Mutating a nanobody against an Aspergillus alpha/beta hydrolase family protein

The target, an Aspergillus alpha/beta hydrolase family protein or possibly one domain of it: MPSHAGLFTAFTGCVLAIDNDNRLTLHPKDHQPGLRDKLRANGEFWLCRDDGLIGKFGIPDKVVFLYDNQEYNIWIETRGFSDGALEYGLIPIIPGGDYSNSFLAVNDQTGRLEIVKQWRQEAKFRCVE

The binder, a 122-residue nanobody, in its starting form: EVQLVESGGGLVQPGGSLRLSCAASGFTFSSAYLSWVRQAPGKGLEWIGEIDSGGSTLYNPSLKSLVTISRDNSKNTLYLQMNSLRAEDTATYYCTARRSRRTGGEPPRLYWGQGTTVTVSS

Structure prediction before any mutation:
């Protein structure tokens, strides 16, 4: 997969961003001043920040997802196309751990990210330039 | 191991035509869903179109009049024909494959070629 960056949006239109600790957050599609929402899918399948500082260290800063007191990095996998848009699966991996059969998804009751074990509509993300 | 290898890129004049090829191996080509995607320099990914296992095609509406996708299952090869090329068609072109769904499994992931570069310039 080629390296590219943009806004990563859930099927619901919510936008992925990061906080000051490089932790993954989910926001409504309404604009928010200062929102850090430009992310990169690098050619090694890790979701990273794309704020212009990554190249200075030679190692991209992977985003961190904090869930149930466990930190994860996010592996990106392309899964198909919907209405001409590439569909991304976001796979939480414990740092140093193995690939798992789990996905980030938007919980449609709480509006928050969760980890699910089945590929489904709420786990689909898109990248908009 | 799944492999997709694009070829046929190069320099072409505005108004020209070009056919790209994607040679596939490591999976059952005839049952796969195949697509073309491009990336212009400094831009995001743009979906061009797809062709299903039965040969039915679907195109990006903005490109539909300029491109034709075809497949030759006897050669395990996907094709992209491009006509009336413009400077804005300068990009790296990638083929992708999605294998048929396996029984009781997750949806298959996409596989990507390395890309072939097309430059439209006089």
């Amino acid at each position: 997969m080629p390296s590219h960056a943009g806004l990563f949006t859930a099927f619901t239109g919510c936008v992925l961003a990061i906080d000051n600790d490089n932790r993954l957050t989910l926001h409504p599609k309404d604009h928010q001043p200062g929102l850090r929402d430009k992310l990169r899918a690098n050619g090694e399948f890790w979701l990273c920040r794309d704020d212009g500082l990554i190249g200075k260290f030679g190692i991209p800063d992977k985003v961190v997802f904090l869930y149930d007191n466990q930190e994860y990095n996010i592996w990106i996998e392309t899964r198909g196309f919907s209405d001409g848009a590439l569909e991304y699966g976001l796979i939480p991996i414990i740092p140093g751990g193995d690939y798992s059969n789990s996905f980030l998804a938007v919980n449609d009751q709480t509006g928050r990210l969760e980890i699910v074990k089945q590929w489904r509509q709420e786990a689909k993300f898109r990248c908009v330039e | 191991e799944v492999q997709l290898v694009e070829s046929g890129g190069g320099l072409v004049q505005p108004g020209g035509s070009l056919r790209l090829s994607c040679a596939a191996s490591g999976f059952t080509f005839s049952s796969a869903y195949l697509s073309w995607v491009r990336q212009a320099p400094g831009k995001g990914l743009e979906w061009i179109g797809e062709i299903d296992s039965g040969g039915s095609t679907l195109y990006n509406p903005s490109l539909k009049s300029l491109v034709t996708i075809s497949r030759d299952n006897s050669k395990n090869t996907l094709y992209l024909q491009m006509n009336s090329l413009r400077a804005e068609d300068t990009a790296t072109y990638y083929c992708t494959a999605r294998r048929s769904r396996r029984t009781g499994g997750e949806p298959p992931r996409l596989y990507w070629g390395q890309g072939t570069t097309v430059t439209v310039s006089s």

The site includes a target strand running from E77 to F81, with G84, L86, F103, W119 and the N-terminal M1 to H4 around it. The binder's CDR3 lies along the strand, while its S35, V37 and W47 gather around target F81, and its L45, Y94 and W112 meet the target's N-terminus. Numbering is sequential along each chain and follows no antibody scheme. All structures and binding effects here are computed predictions, not experimental measurements.

The first mutant is R98W+L110W, in CDR3, and the modelled interface deteriorates sharply. In the starting design, binder R98 only grazes target R79, but binder L110 lies against target T78 to F81 and forms a backbone-to-backbone hydrogen bond with T78. The mutant cannot be placed reliably. Two indole rings may be too bulky here, though their effects cannot be separated.

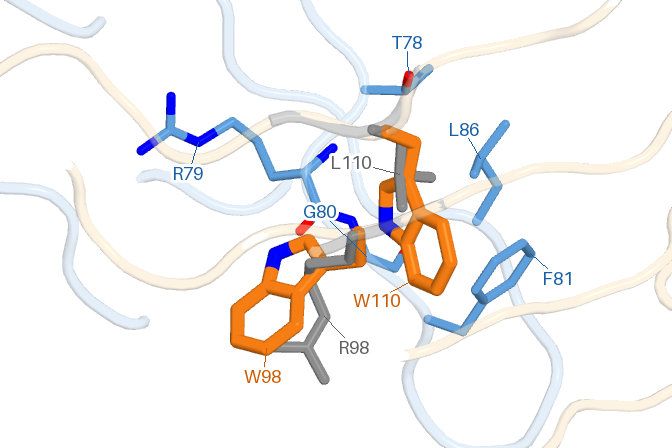
R98W+L110W overlaid on the earlier pose by target T78 to F81 and L86, with old side chains gray, new ones orange and target residues blue. Here and below, any dashes link polar atoms that lie close in one sampled model; the text goes by what most predictions agree on, which may be fewer bonds.

R109H, also in CDR3 of the starting design, is expected to reduce affinity greatly. The arginine packs against target E77 and forms a salt bridge with it, while histidine yields no dependable binding mode. Being shorter and mostly neutral, it probably cannot maintain that pairing.

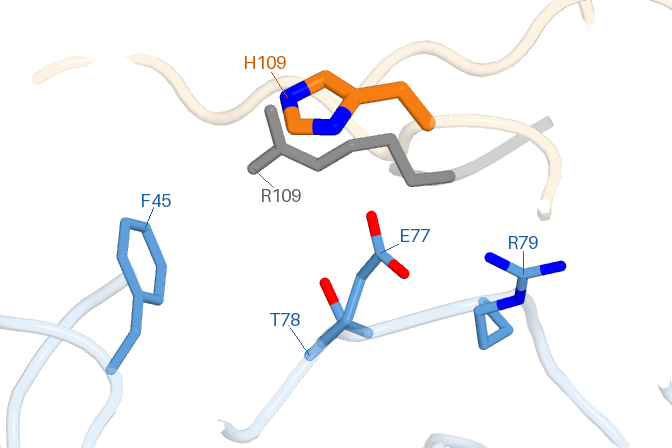
R109H overlaid on the earlier pose, with target F45 and E77 to R79.

With R99I+G105D, the modelled interface improves over the start, making this the best design so far. Binder position 99 has no lasting target contact with either side chain, and the new D105 merely brushes target N101. Binder Q39 even loses its hydrogen bond to the backbone of target S3. The contacts do not explain the gain, and both CDR3 mutations are carried forward.

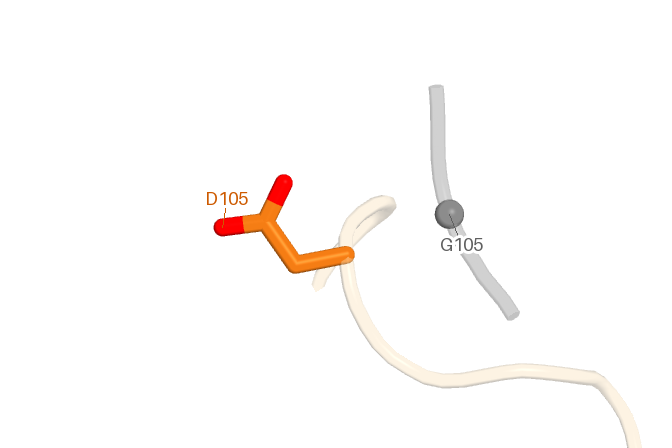
G105D, with no target residue near enough to show.

Adding L110I makes the modelled interface deteriorate severely. Leucine's fit along target T78 to F81 gives way to an uncertain placement. Isoleucine is equally large and similarly hydrophobic, so shape is the likely problem: it branches right beside the backbone that pairs with target T78.

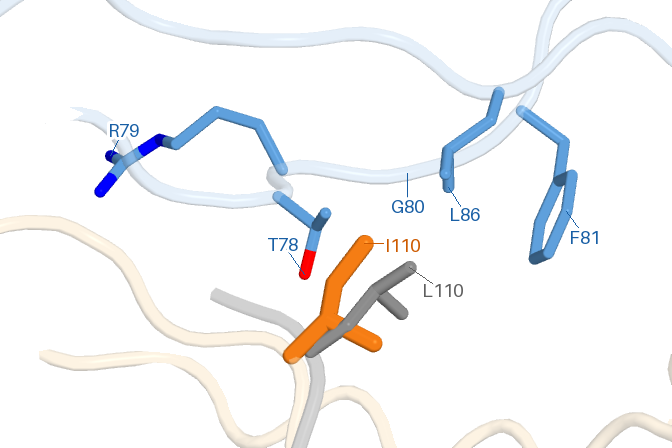
L110I overlaid on the earlier pose, with target T78 to F81 and L86.

For R98F+D105L, a large reduction in affinity is expected. Beforehand, binder R98 lightly touches target R79 and G80, and binder D105 skims target N101. Afterwards there is no trustworthy pose. Both mutations trade a charge for a hydrophobic group at the interface's edge, and either could be responsible.

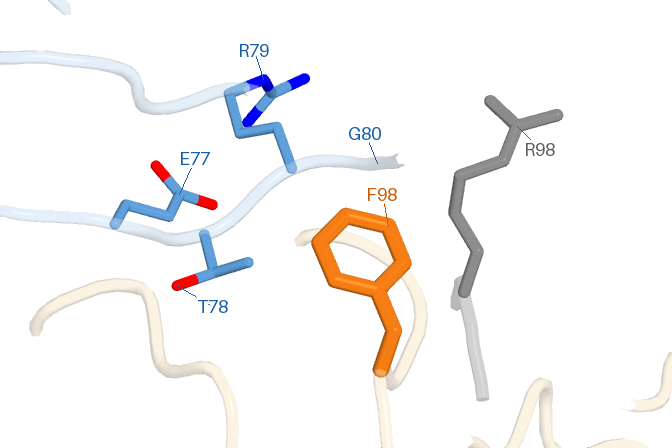
R98F beside target E77 to G80.

R109A causes a steep deterioration of the modelled interface. In the best design so far, the arginine forms salt bridges with both target E44 and E77, and with alanine the binder cannot be positioned reliably. Together with the histidine result, this suggests a need for a long, positively charged side chain.

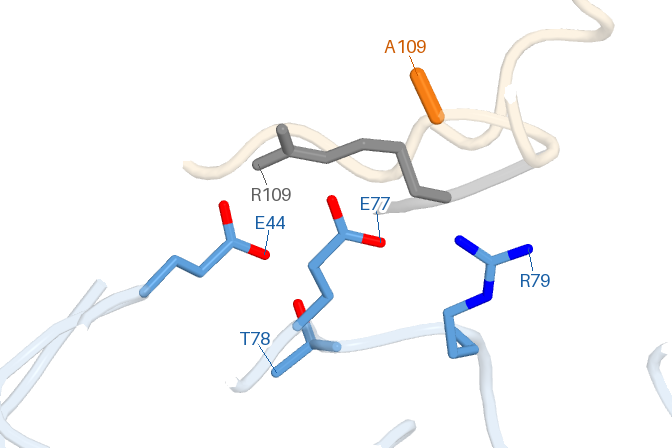
R109A overlaid on the earlier pose, with target E44 and E77 to R79.

L58K, in CDR2, is expected to enhance affinity and is kept. Neither leucine nor lysine holds a contact with the target. Elsewhere, binder S35 gains packing against target F81, and binder Q39 meets target P2 and recovers its bond to S3. Binder P108 loses a backbone hydrogen bond to target R79, and binder W112 stops packing against target T78. Any benefit seems indirect.

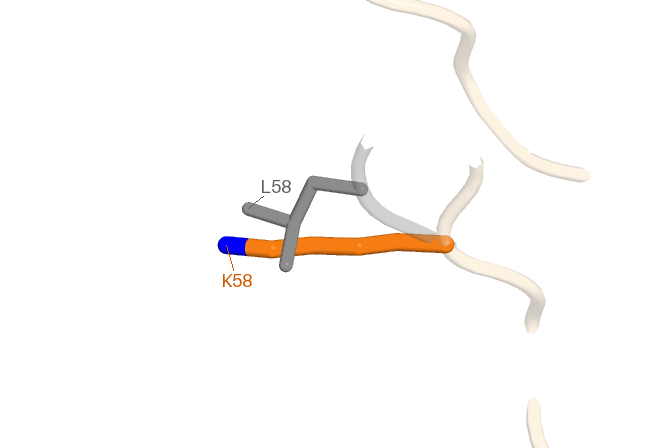
L58K, with no target residue near enough to show.

S35H, in CDR1, leaves the modelled interface about as good as before and is not adopted. Histidine rests against target F81, as serine does. Binder R98 and R109 pick up contacts with target R79, while binder Q39 loses its packing against target P2, for no clear net benefit.

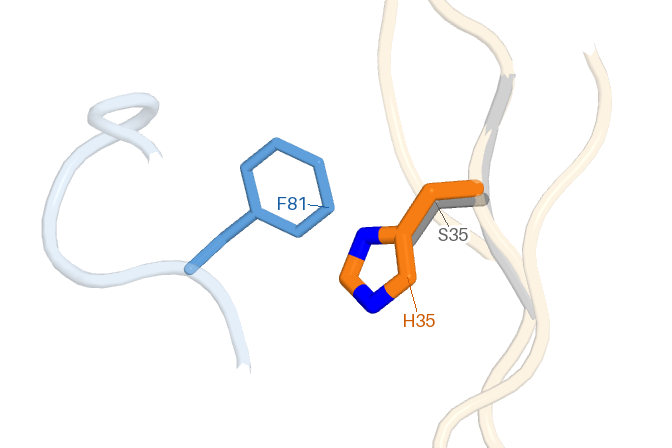
S35H beside target F81.

With L110Y, the modelled interface deteriorates. Tyrosine still covers target T78 to F81, but the backbone pairing with T78 disappears, as does the salt bridge from binder R109 to target E44. New framework contacts with target L86 and E129 apparently do not compensate. The larger ring may nudge CDR3 out of line with the strand.

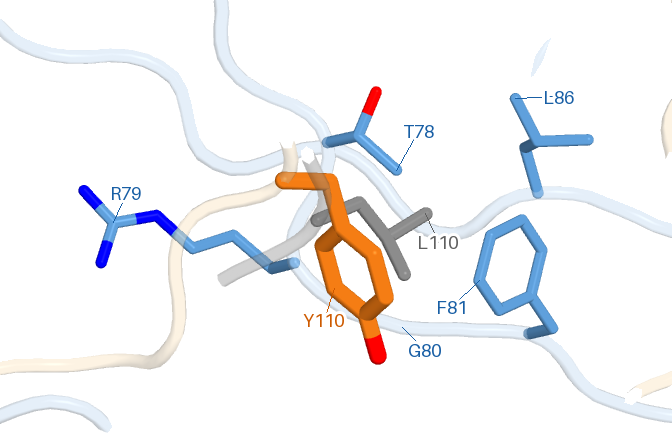
L110Y against target T78 to F81 and L86.

T96F, at the base of CDR3, is expected to reduce affinity substantially. Threonine sits just within reach of target F81, whereas phenylalanine grazes target T78 in a shifted pose. Binder S35 and V37 both lose target F81, although binder P61 now reaches it. The added bulk probably displaces the binder from its seat around that ring.

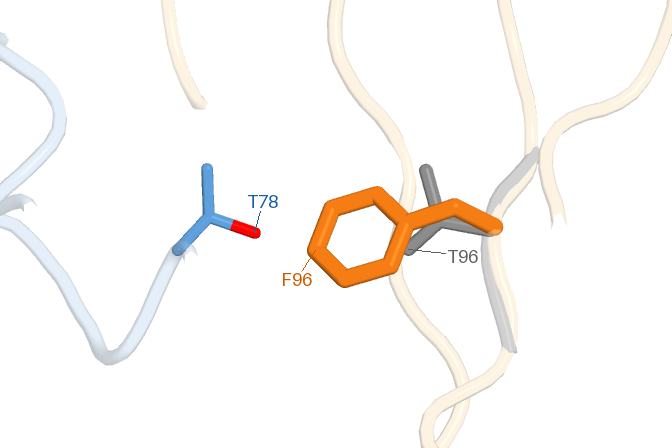
T96F near target T78, with the old binder overlaid on the new pose.

S35T makes little difference to predicted affinity, so serine stays. Threonine keeps the packing against target F81. Since histidine does too, this position appears fairly tolerant.

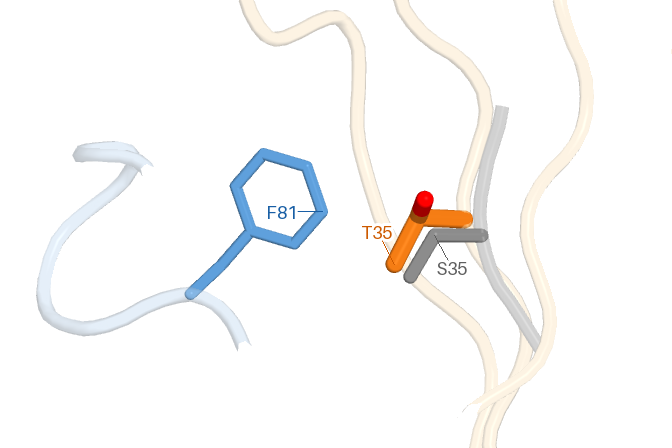
S35T beside target F81.

R101D, in CDR3, leaves the modelled interface essentially unchanged and is set aside. Neither side chain engages the target consistently, which may be why even a charge reversal matters so little.

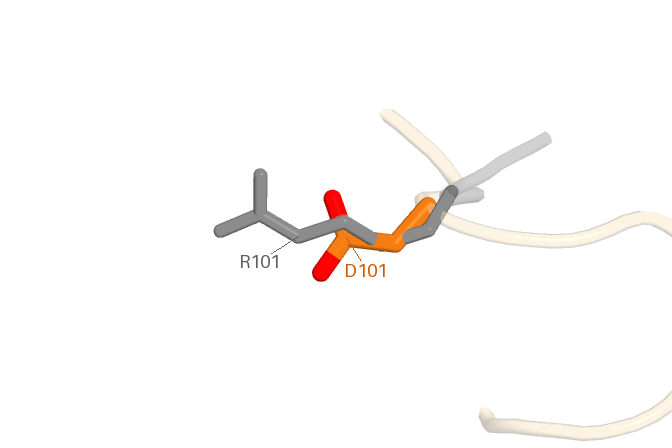
R101D, with no target residue near enough to show.

R101G improves the modelled interface and joins the best design so far. The position still makes no lasting contact, but the loop adjusts further along. Binder P107 gains packing against target F103, and the backbone hydrogen bond to target R79 passes from binder P107 to P108. Binder R109 also comes near the like-charged target R79. Because aspartate brings no gain, glycine's backbone freedom is a likelier explanation than removal of the positive charge.

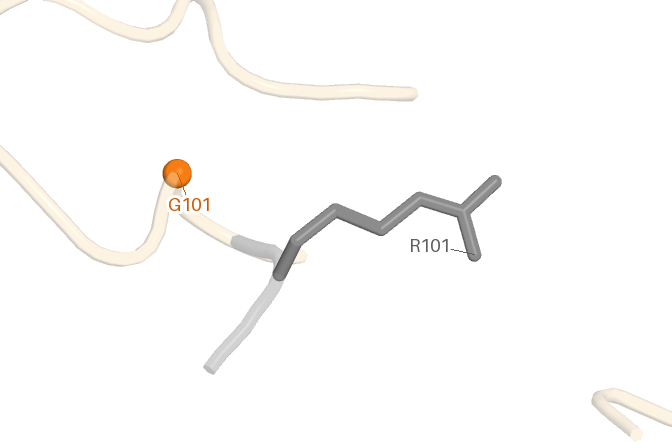
R101G, with the old binder overlaid on the new pose and no target residue in range.

On this new background, L110Y is expected to reduce affinity sharply. Leucine spans target T78 to F81, while tyrosine holds only T78, through packing and a hydrogen bond, without the backbone-to-backbone pairing. The pose moves, and binder S35 and V37 come off target F81. Again the ring seems a poor fit for leucine's space.

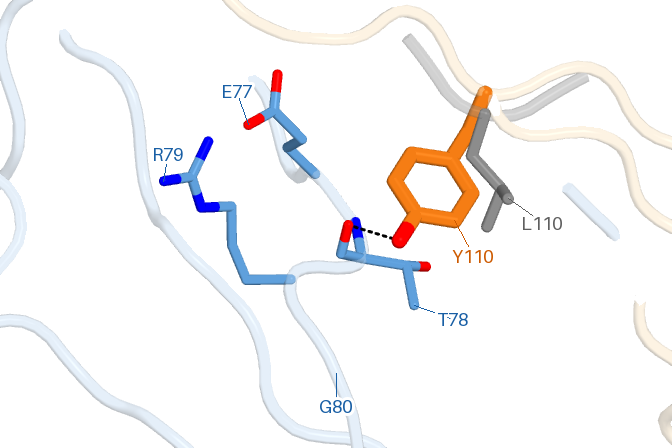
L110Y by target E77 to G80, with the old binder overlaid on the new pose.

The reversion D105G has no appreciable effect on the modelled interface, and D105 is retained. Both residues only skim target W119. Aspartate thus looks dispensable here, although that does not establish which half of R99I+G105D helps in the earlier background.

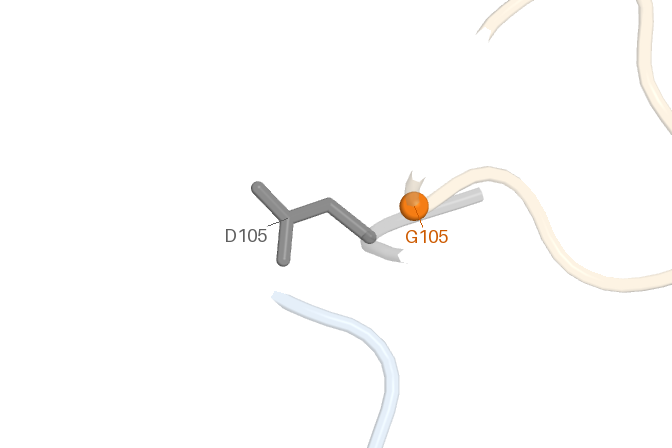
D105G, with no target residue near enough to show.

With D105S, expected affinity stays about level, and the mutation is not kept. Serine has the same marginal contact with target W119, and added packing between binder P108 and target R79 brings no evident advantage.

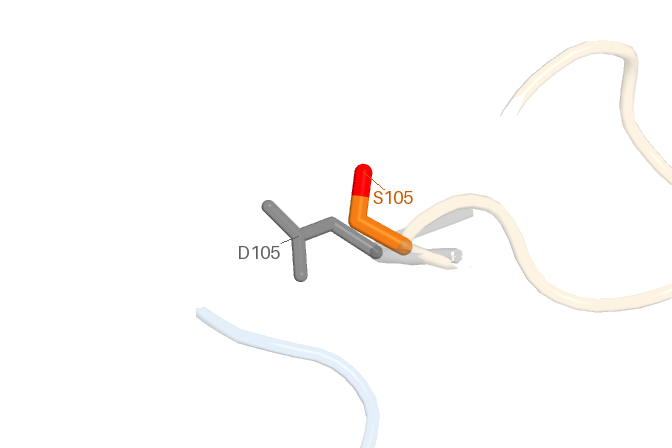
D105S, with no target residue near enough to show.

P108E+R109W makes the modelled interface deteriorate badly. The glutamate lacks proline's backbone hydrogen bond to target R79. The tryptophan still lies against target E77 but cannot form the salt bridges to E44 and E77, and binder P107 lets go of target F103 and W119. Losing arginine plausibly contributes, given the single mutants, but P108E may do harm too.

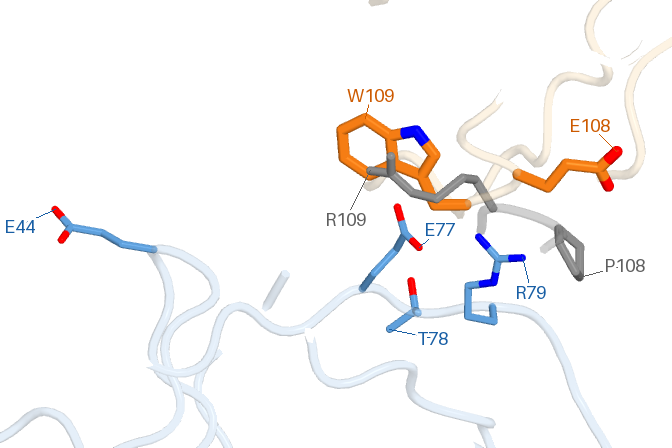
P108E+R109W with target E44 and E77 to R79.

D105L+P107W is expected to reduce affinity by a wide margin. The leucine loses aspartate's faint contact with target W119. The tryptophan keeps proline's contacts with target R79 and W119 but misses F103, and binder L110 loses its packing against target R79 and a hydrogen bond to T78. Proline's rigid ring may help shape the loop, though neither mutation is tested alone.

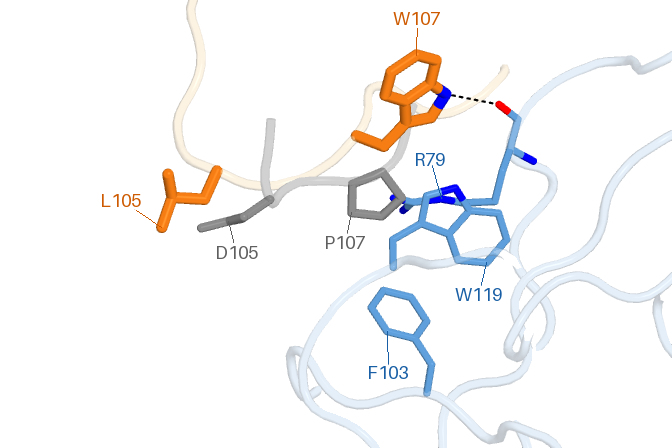
D105L+P107W with target R79, F103 and W119.

The best design overall is L58K+R99I+R101G+G105D. Its interface is modelled with confidence and is greatly improved over the start.

Its sequence: EVQLVESGGGLVQPGGSLRLSCAASGFTFSSAYLSWVRQAPGKGLEWIGEIDSGGSTKYNPSLKSLVTISRDNSKNTLYLQMNSLRAEDTATYYCTARISGRTGDEPPRLYWGQGTTVTVSS

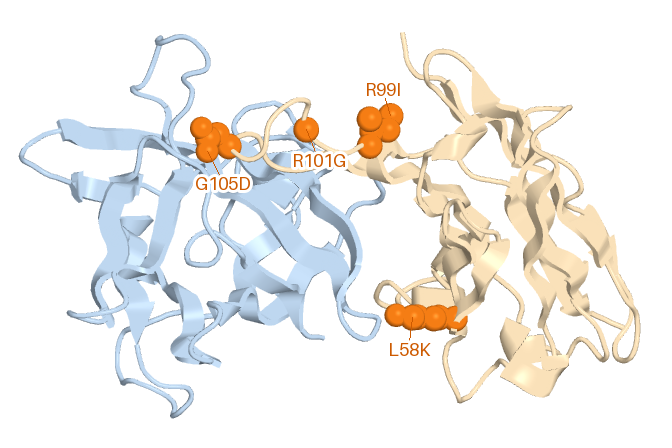
The final complex, with the target pale blue, the binder pale orange and the side chains that differ from the start as orange spheres.

For this target, the predictions favor a CDR3 that pairs its backbone with the strand at target T78. They favor leucine at binder 110 to lie along that strand, and arginine at binder 109 to reach target E44 and E77. The favored model also keeps binder P107 and P108 beside target R79, though these are changed only in double mutants. Binder S35, V37 and W47 surround target F81, with threonine or histidine also tolerated at 35. Binder Q39, L45, Y94 and W112 hold the target's N-terminus, but alternatives there are untested.

The predictions argue against replacing binder R109, putting isoleucine or an aromatic ring at 110, or placing phenylalanine at 96. Aromatics at binder 98 and leucine at 105 are suspect, but appear only in pairs. The predicted gains all come from positions with little or no target contact, such as lysine at binder 58 and glycine at 101, so the favored approach is to preserve the contact residues and vary the loops around them.